# Side-chain changes in a minibinder for a Chromatiaceae PBP domain

The target is a PBP domain-containing protein from Chromatiaceae, possibly just one domain of it.

Target sequence: MSCSCLHLVQAQTIIINPSVHLTCIDQNTARLLFTMRIQQWPNQEHLPVRVFVLADDNPVHREFTKTVLEIFPYQLRHVWDRQLFSGTGQVPITLTSEQEMIMSIAKTPGAIGYVSILPKNSNVYTLRLE

The site is largely helical, with loop residues forming a hydrophobic patch amid polar and charged groups. The 67-residue binder meets it mainly through its second and third helices.

Starting binder: MSPVERVVAEGRARLRRQGFTERDLNMISFMYEYEVEERGPENVSFAEMQEMFEKAIQAFREEMARQ

Co-folded model of the target and the binder:
Amino acid sequence: MSCSCLHLVQAQTIIINPSVHLTCIDQNTARLLFTMRIQQWPNQEHLPVRVFVLADDNPVHREFTKTVLEIFPYQLRHVWDRQLFSGTGQVPITLTSEQEMIMSIAKTPGAIGYVSILPKNSNVYTLRLE
Amino acid sequence: MSPVERVVAEGRARLRRQGFTERDLNMISFMYEYEVEERGPENVSFAEMQEMFEKAIQAFREEMARQ
Repeated sequence: MSCSCLHLVQAQTIIINPSVHLTCIDQNTARLLFTMRIQQWPNQEHLPVRVFVLADDNPVHREFTKTVLEIFPYQLRHVWDRQLFSGTGQVPITLTSEQEMIMSIAKTPGAIGYVSILPKNSNVYTLRLE
Repeated sequence: MSPVERVVAEGRARLRRQGFTERDLNMISFMYEYEVEERGPENVSFAEMQEMFEKAIQAFREEMARQ
């Protein structure tokens, strides 16, 4: 399926490590990635998904979850907490800034995260929602 | 249509008539479906699924009130 380029520029953009060979995904797949339900990239079975997020109270995080994933931040926290307490799942790595997000995504194979501002010449790729 | 899917379909239709947006409906159904999956659909009666959907609506309303 071809990715549409006609979407308006959004405030929050999904970014991925260049090792991930995808250009777009649908919203359900994005939800599965950020709720830790997908643990290997579908197109690259030996490439683990590494999820990075900003803190729950960070405005970029709150807007990303509500507008891109279309879920509330508390819903996402609930899912992660349940996975942590069950001992059967993983939780994302929480970072302190968008600068740290870009650096972590750039250096980590299989990494995915988001930013509101992506500087030119960053060593990450964007992933569009189709 | 499975019981889980029927509860979602009927709940979404009802809420849509009340003026909820598709975004609202997606947020409500996400938590309902997640909770049913966590319990296992085979362990949840249809009446319990209906109650779980109503609880998801209430949680959504409480969150919107805090915004």

All structures and binding effects here are computed, not measured. Each mutant is compared with the parent sequence, the best design up to that point.

## E35M

The binder's Glu35 hydrogen-bonds to target His78 and forms a salt bridge with Arg82. Will methionine let it engage the target more strongly?

Prediction: Yes, more strongly, and E35M enters the parent sequence.

Met35 rests against Arg82. Elsewhere, binder Arg23 gains a salt bridge to target Glu70 while other contacts lapse, so the benefit may come from readjustment across the interface.

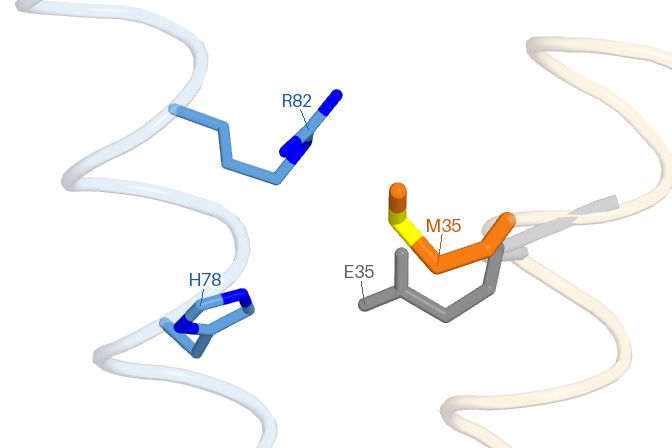
E35M beside target His78 and Arg82, with the old side chain gray, the new one orange and target residues blue. In every panel, a dashed line is a polar contact in that particular model; the text goes by what most predictions agree on, which may be fewer bonds.

## M1P

Met1, at the binder's tip, has no lasting target contact. Is proline worth trying?

Prediction: Not for binding; about the same strength is expected, so Met1 stays.

Pro1 makes no steady contact either. The pose shifts, but the contacts gained and lost apparently balance.

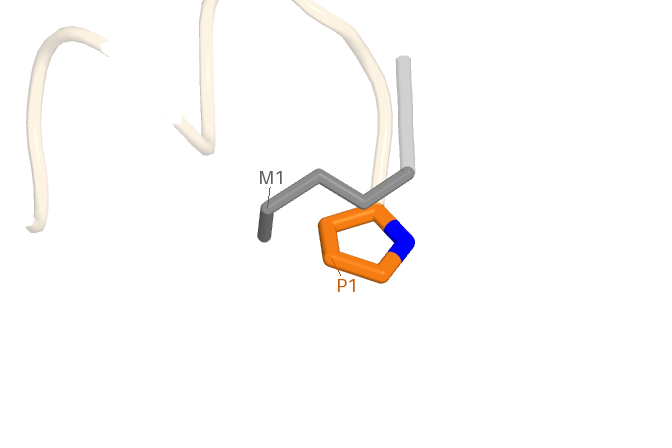
M1P, with the old binder superimposed on the new pose and no target residue near enough to draw.

## F30M + A56K + R66G

Binder Phe30 lies against target Ile71, Gln75 and Val79. Binder Ala56 hydrogen-bonds through its backbone to target Tyr74, and binder Arg66 sits near the target's like-charged Arg62 and Lys66. Is this mutant a worse binder than the parent sequence?

Prediction: Yes, far worse, and it is set aside.

No reliable pose emerges. Losing the aromatic ring could matter, as could a helix-loosening glycine, but the effects cannot be separated.

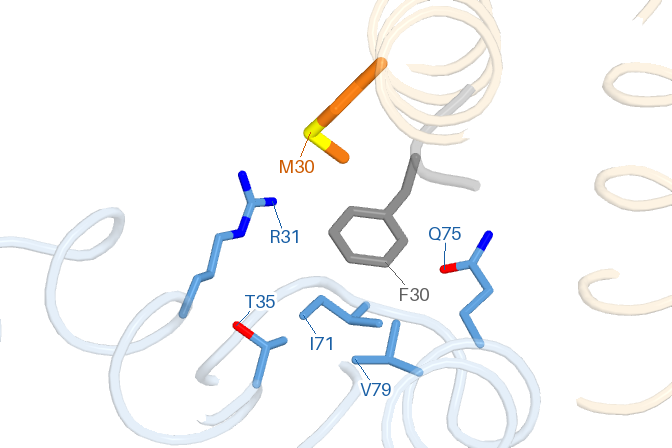
F30M, overlaid on the earlier pose, with target Ile71, Gln75 and Val79.

## E63Q

Binder Glu63 forms salt bridges with target Arg62 and Lys66 and touches Phe72. What does glutamine do to binding strength?

Prediction: It drops sharply, so Glu63 stays.

The binder's placement becomes uncertain. Glutamine keeps the size but removes the charge, suggesting that this basic patch needs an acidic partner.

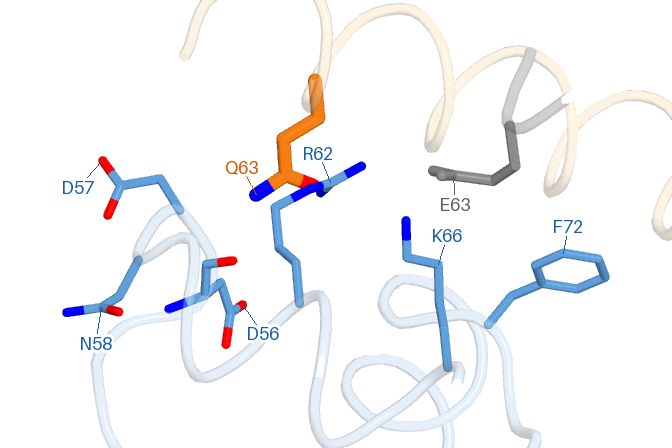
E63Q, overlaid on the earlier pose, with target Arg62, Lys66 and Phe72.

## M27F

Binder Met27 nestles against target Glu70, Ile71 and Phe72, its backbone hydrogen-bonding to Gln75. Will phenylalanine strengthen the hold?

Prediction: No, it weakens it greatly, and Met27 remains.

The model finds no convincing arrangement. A rigid ring probably cannot fit where flexible methionine does.

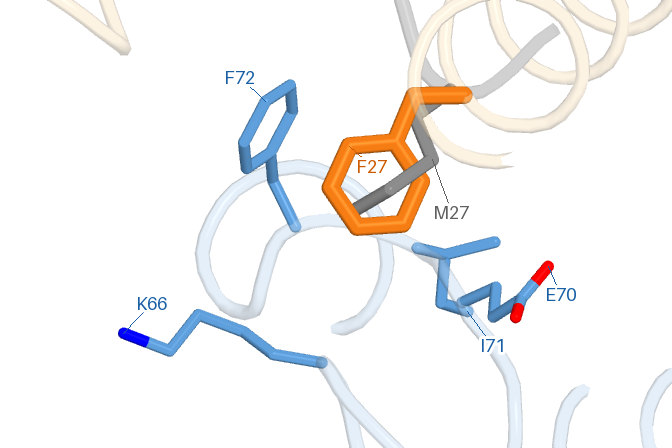
M27F among target Lys66, Glu70, Ile71 and Phe72.

## I28Q

Binder Ile28 only grazes target Phe72 and Gln75. Is glutamine worthwhile here?

Prediction: Probably not; binding is expected to fall steeply, so Ile28 stays.

No dependable pose results. Such faint contacts do not explain the loss; perhaps isoleucine supports the binder's own fold.

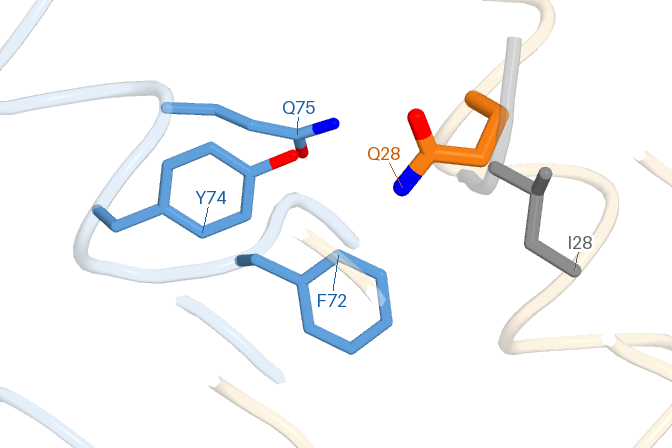
I28Q near target Phe72, Tyr74 and Gln75.

## R23A

Binder Arg23 hydrogen-bonds to the backbone of target Lys66 and pairs with Glu70. Does alanine make a worse binder?

Prediction: Yes, it binds worse, and the change is dropped.

Ala23 still touches Glu70 but makes no polar bonds, a likely reason for the loss. Binder Glu63 also loses contact with target Phe72.

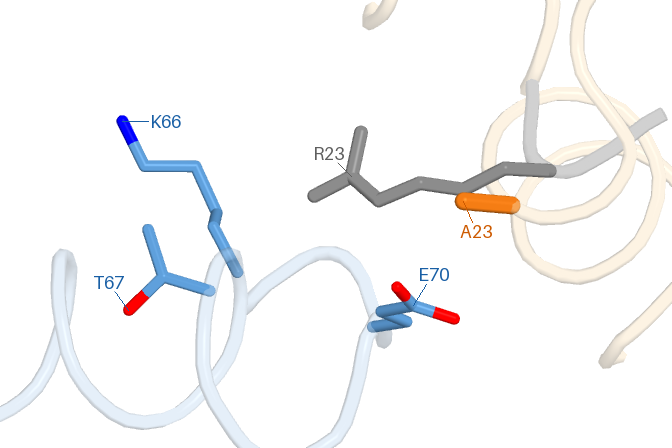
R23A beside target Lys66, Thr67 and Glu70.

## R23I + F60G + E63K

Binder Arg23 engages target Lys66 and Glu70, Phe60 leans on target Phe72, and Glu63 pairs with target Arg62 and Lys66. How do these changes together affect binding?

Prediction: It decreases greatly, and none is kept.

The binder has no trustworthy placement. Lost polar bonds, a missing ring and a positive charge facing basic residues could each contribute.

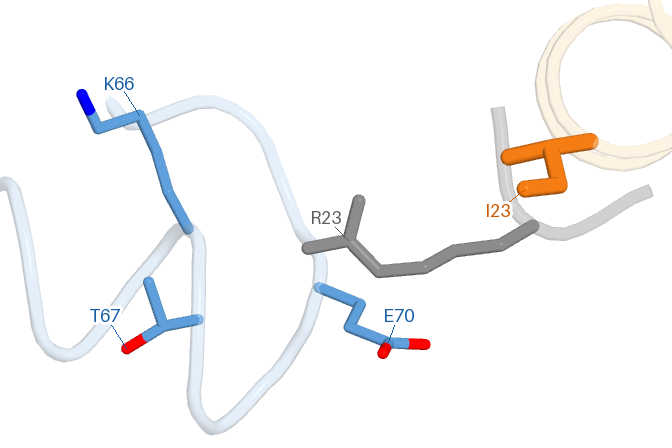
R23I, overlaid on the earlier pose, with target Lys66, Thr67 and Glu70.

## I28V

We return to binder Ile28, which brushes target Phe72 and Gln75. Will the smaller valine give tighter binding?

Prediction: No, much weaker binding, so the parent sequence stands.

The pose is again unresolved. Since both glutamine and valine fare badly, isoleucine's particular shape may matter, though its target contacts do not show why.

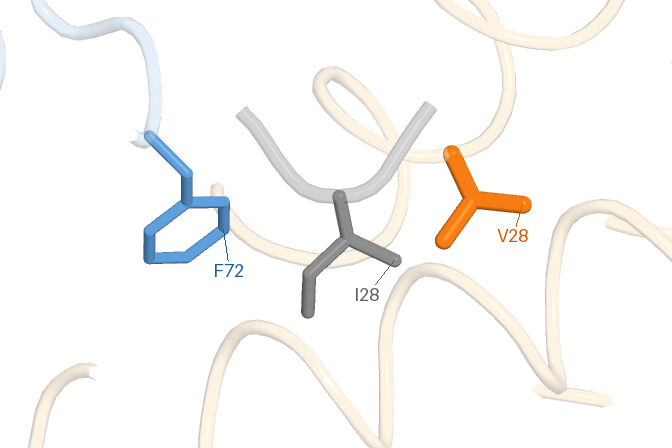
I28V, overlaid on the earlier pose, with target Phe72.

## M31V

Binder Met31 lies across target Gln75, His78 and Val79. Is valine worth considering?

Prediction: Probably not; a large loss is expected, and Met31 is retained.

No credible complex forms in the model. Valine is hydrophobic too, but may be too short to fill this space.

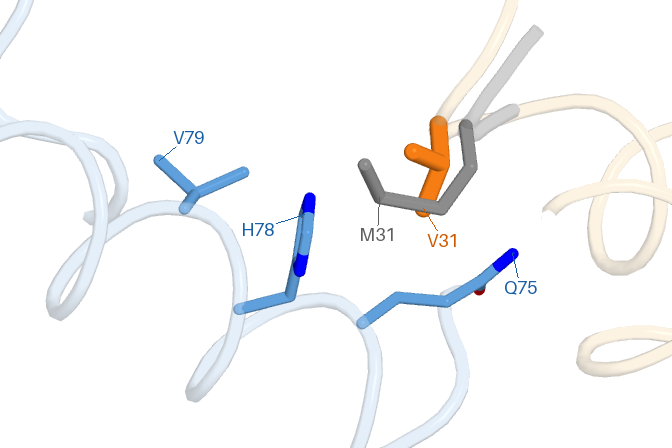
M31V facing target Gln75, His78 and Val79.

## R23T + M31I + Q67E

Binder Arg23 bonds to target Lys66 and Glu70, Met31 covers target Gln75, His78 and Val79, and Gln67 currently has no steady partner. Is this mutant worse than the parent sequence?

Prediction: No, it binds better, and all three changes are carried forward.

The pose shifts. Thr23 hydrogen-bonds to target Glu70, Ile31 meets Phe72, and Glu67 forms a salt bridge with Lys66. Binder Asn26 gains hydrogen bonds to target Glu70 and, through backbone, Arg31. Each new pairing is chemically sensible, but no single change can take the credit.

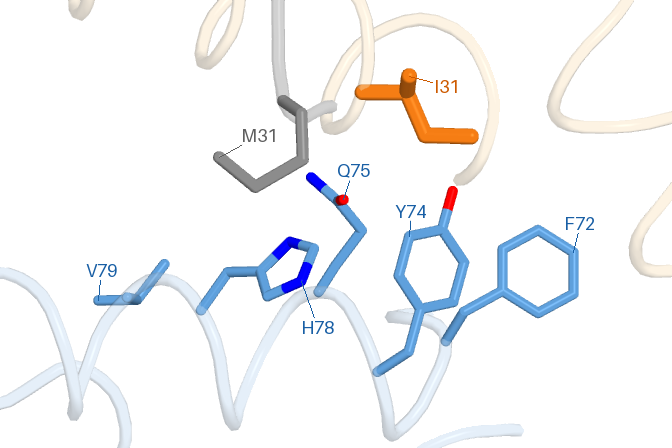
M31I with target Phe72, Tyr74, Gln75, His78 and Val79.

## M27F in the shifted pose

Binder Met27 now sits against target Lys66, Glu70, Ile71 and Phe72. What is phenylalanine's effect in this setting?

Prediction: Binding strength falls sharply, and Met27 stays.

Once more there is no reliable pose. The same result in both backgrounds supports the idea that this space is too tight for a ring.

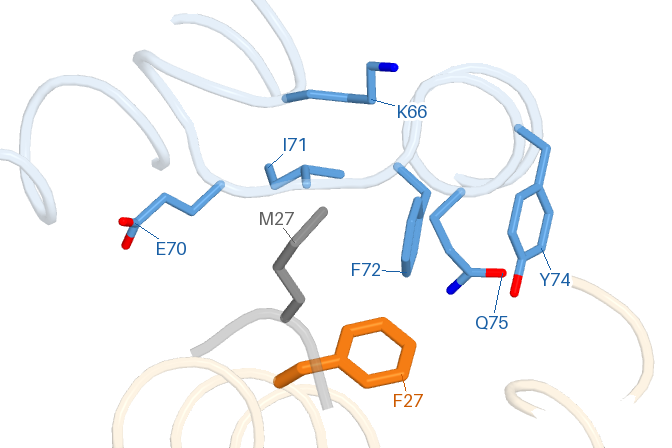
M27F, overlaid on the earlier pose, with target Lys66, Glu70, Ile71 and Phe72.

## F30Y + Y34A + E38Q

Binder Phe30 contacts target Thr35, Ile71, Gln75 and Val79. Binder Tyr34 rests on target His78, Val79 and Arg82, which binder Glu38 just skims. Will this mutant engage the target more strongly?

Prediction: No, far less strongly, and it is discarded.

Tyr30 keeps Ile71 and Gln75 but loses Thr35 and Val79, while Ala34 and Gln38 hold nothing steadily. Binder Glu37 loses its salt bridge to target Arg37. The thinner interface plausibly explains the loss, without singling out one change.

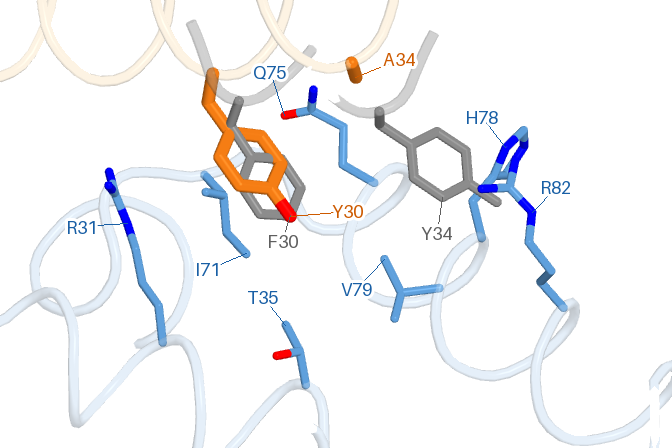
F30Y and Y34A with target Thr35, Ile71, Gln75, His78, Val79 and Arg82.

## E67D

Binder Glu67 forms a salt bridge with target Lys66. Is aspartate worth a try?

Prediction: Probably not; much weaker binding is expected, so Glu67 remains.

The model cannot place the binder with assurance. The charge is unchanged, so the shorter reach may be responsible.

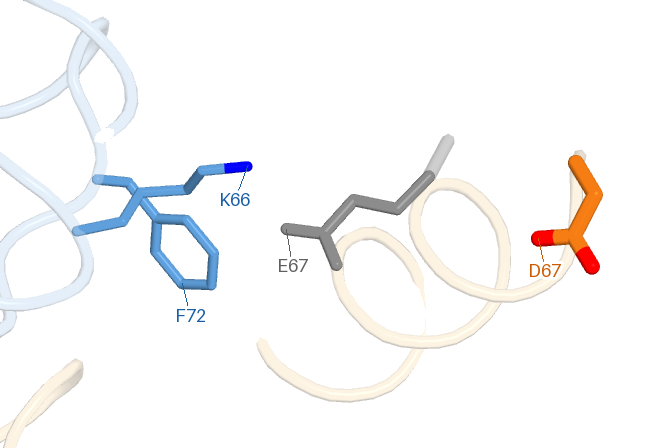
E67D, overlaid on the earlier pose, with target Lys66 and Phe72.

## Y34D

Binder Tyr34 lies against target His78, Val79 and Arg82. Does aspartate leave us with a worse binder?

Prediction: No, a better one, and Y34D joins the parent sequence.

Asp34 hydrogen-bonds to His78 and forms a salt bridge with Arg82. A carboxylate seems to suit these polar partners better than a ring does.

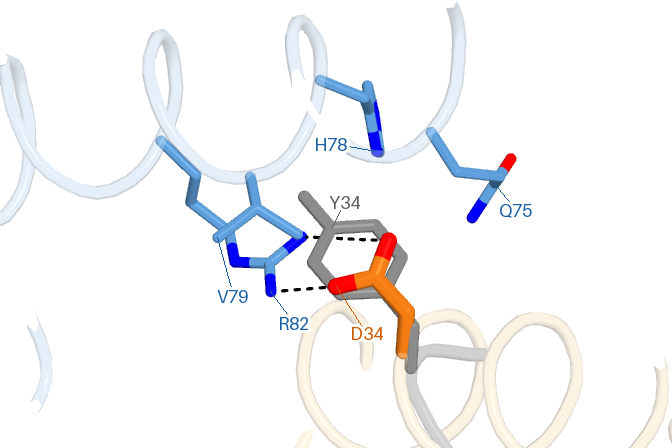
Y34D beside target Gln75, His78, Val79 and Arg82.

## F60L

Binder Phe60 presses against target Phe72. How does leucine affect binding strength?

Prediction: It decreases greatly, so Phe60 is kept.

Leu60 still touches Phe72 and binder Met27 gains contact with target Lys66, but binder Met64 loses Phe72. The larger ring probably helps organize this hydrophobic cluster.

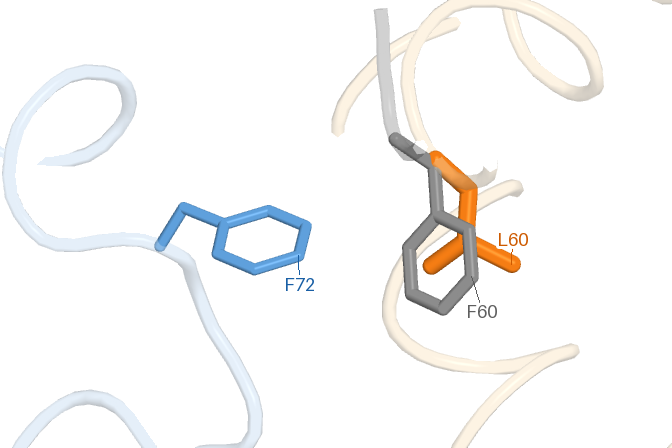
F60L against target Phe72.

## I31N

Binder Ile31 contacts target Phe72 and Gln75. Will asparagine produce a stronger grip?

Prediction: No, a much weaker one, and Ile31 stays.

Asn31 hydrogen-bonds to target Tyr74 and still touches Gln75, but leaves Phe72. The new bond apparently cannot repay the lost hydrophobic contact.

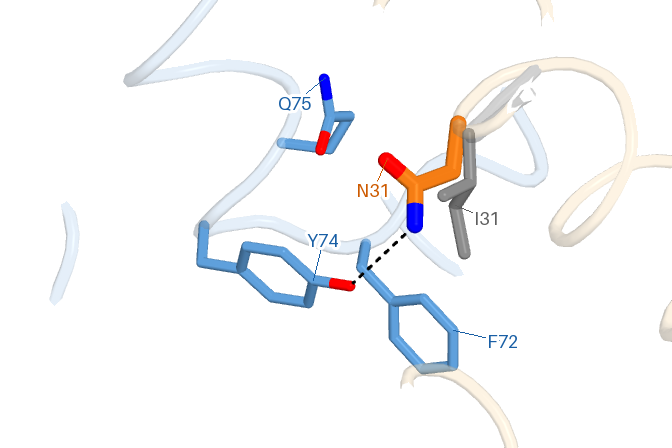
I31N with target Phe72, Tyr74 and Gln75.

## What the target wants

The best design combines R23T + M31I + Y34D + E35M + Q67E. It is predicted to bind far better than the starting binder, with a confidently modelled interface.

Final binder: MSPVERVVAEGRARLRRQGFTETDLNMISFIYEDMVEERGPENVSFAEMQEMFEKAIQAFREEMARE

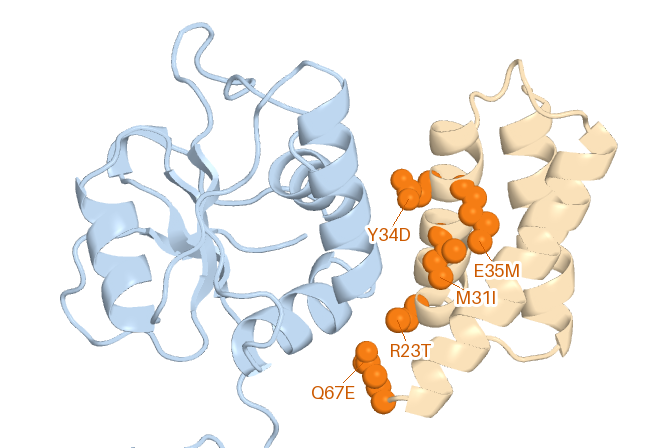
The final complex, with the target pale blue, the binder pale orange and side chains that differ from the start as orange spheres.

The predictions favor a closely fitted hydrophobic center. On the binder, flexible Met27 and aromatic Phe30 cover target Ile71, while Met27, Ile31, Phe60 and Met64 surround target Phe72. Binder Ile28 also seems important, despite its scant contact.

Around that center, they favor acids facing the target's basic residues: binder Asp34 toward His78 and Arg82, Glu37 toward Arg37 and Arg82, and Glu67 toward Arg62 and Lys66. Binder Glu63 is best left acidic, although it finally rests on target Phe72 and Tyr74. Target Glu70 suits hydrogen-bond donors such as binder Thr23 and Asn26. Acid is not preferred everywhere, since methionine fares better than glutamate at binder position 35.

On the binder, the predictions argue against a ring at 27, valine or glutamine at 28, valine or asparagine at 31, and alanine at 23. They also disfavor shrinking Phe60, neutralizing Glu63 or shortening Glu67.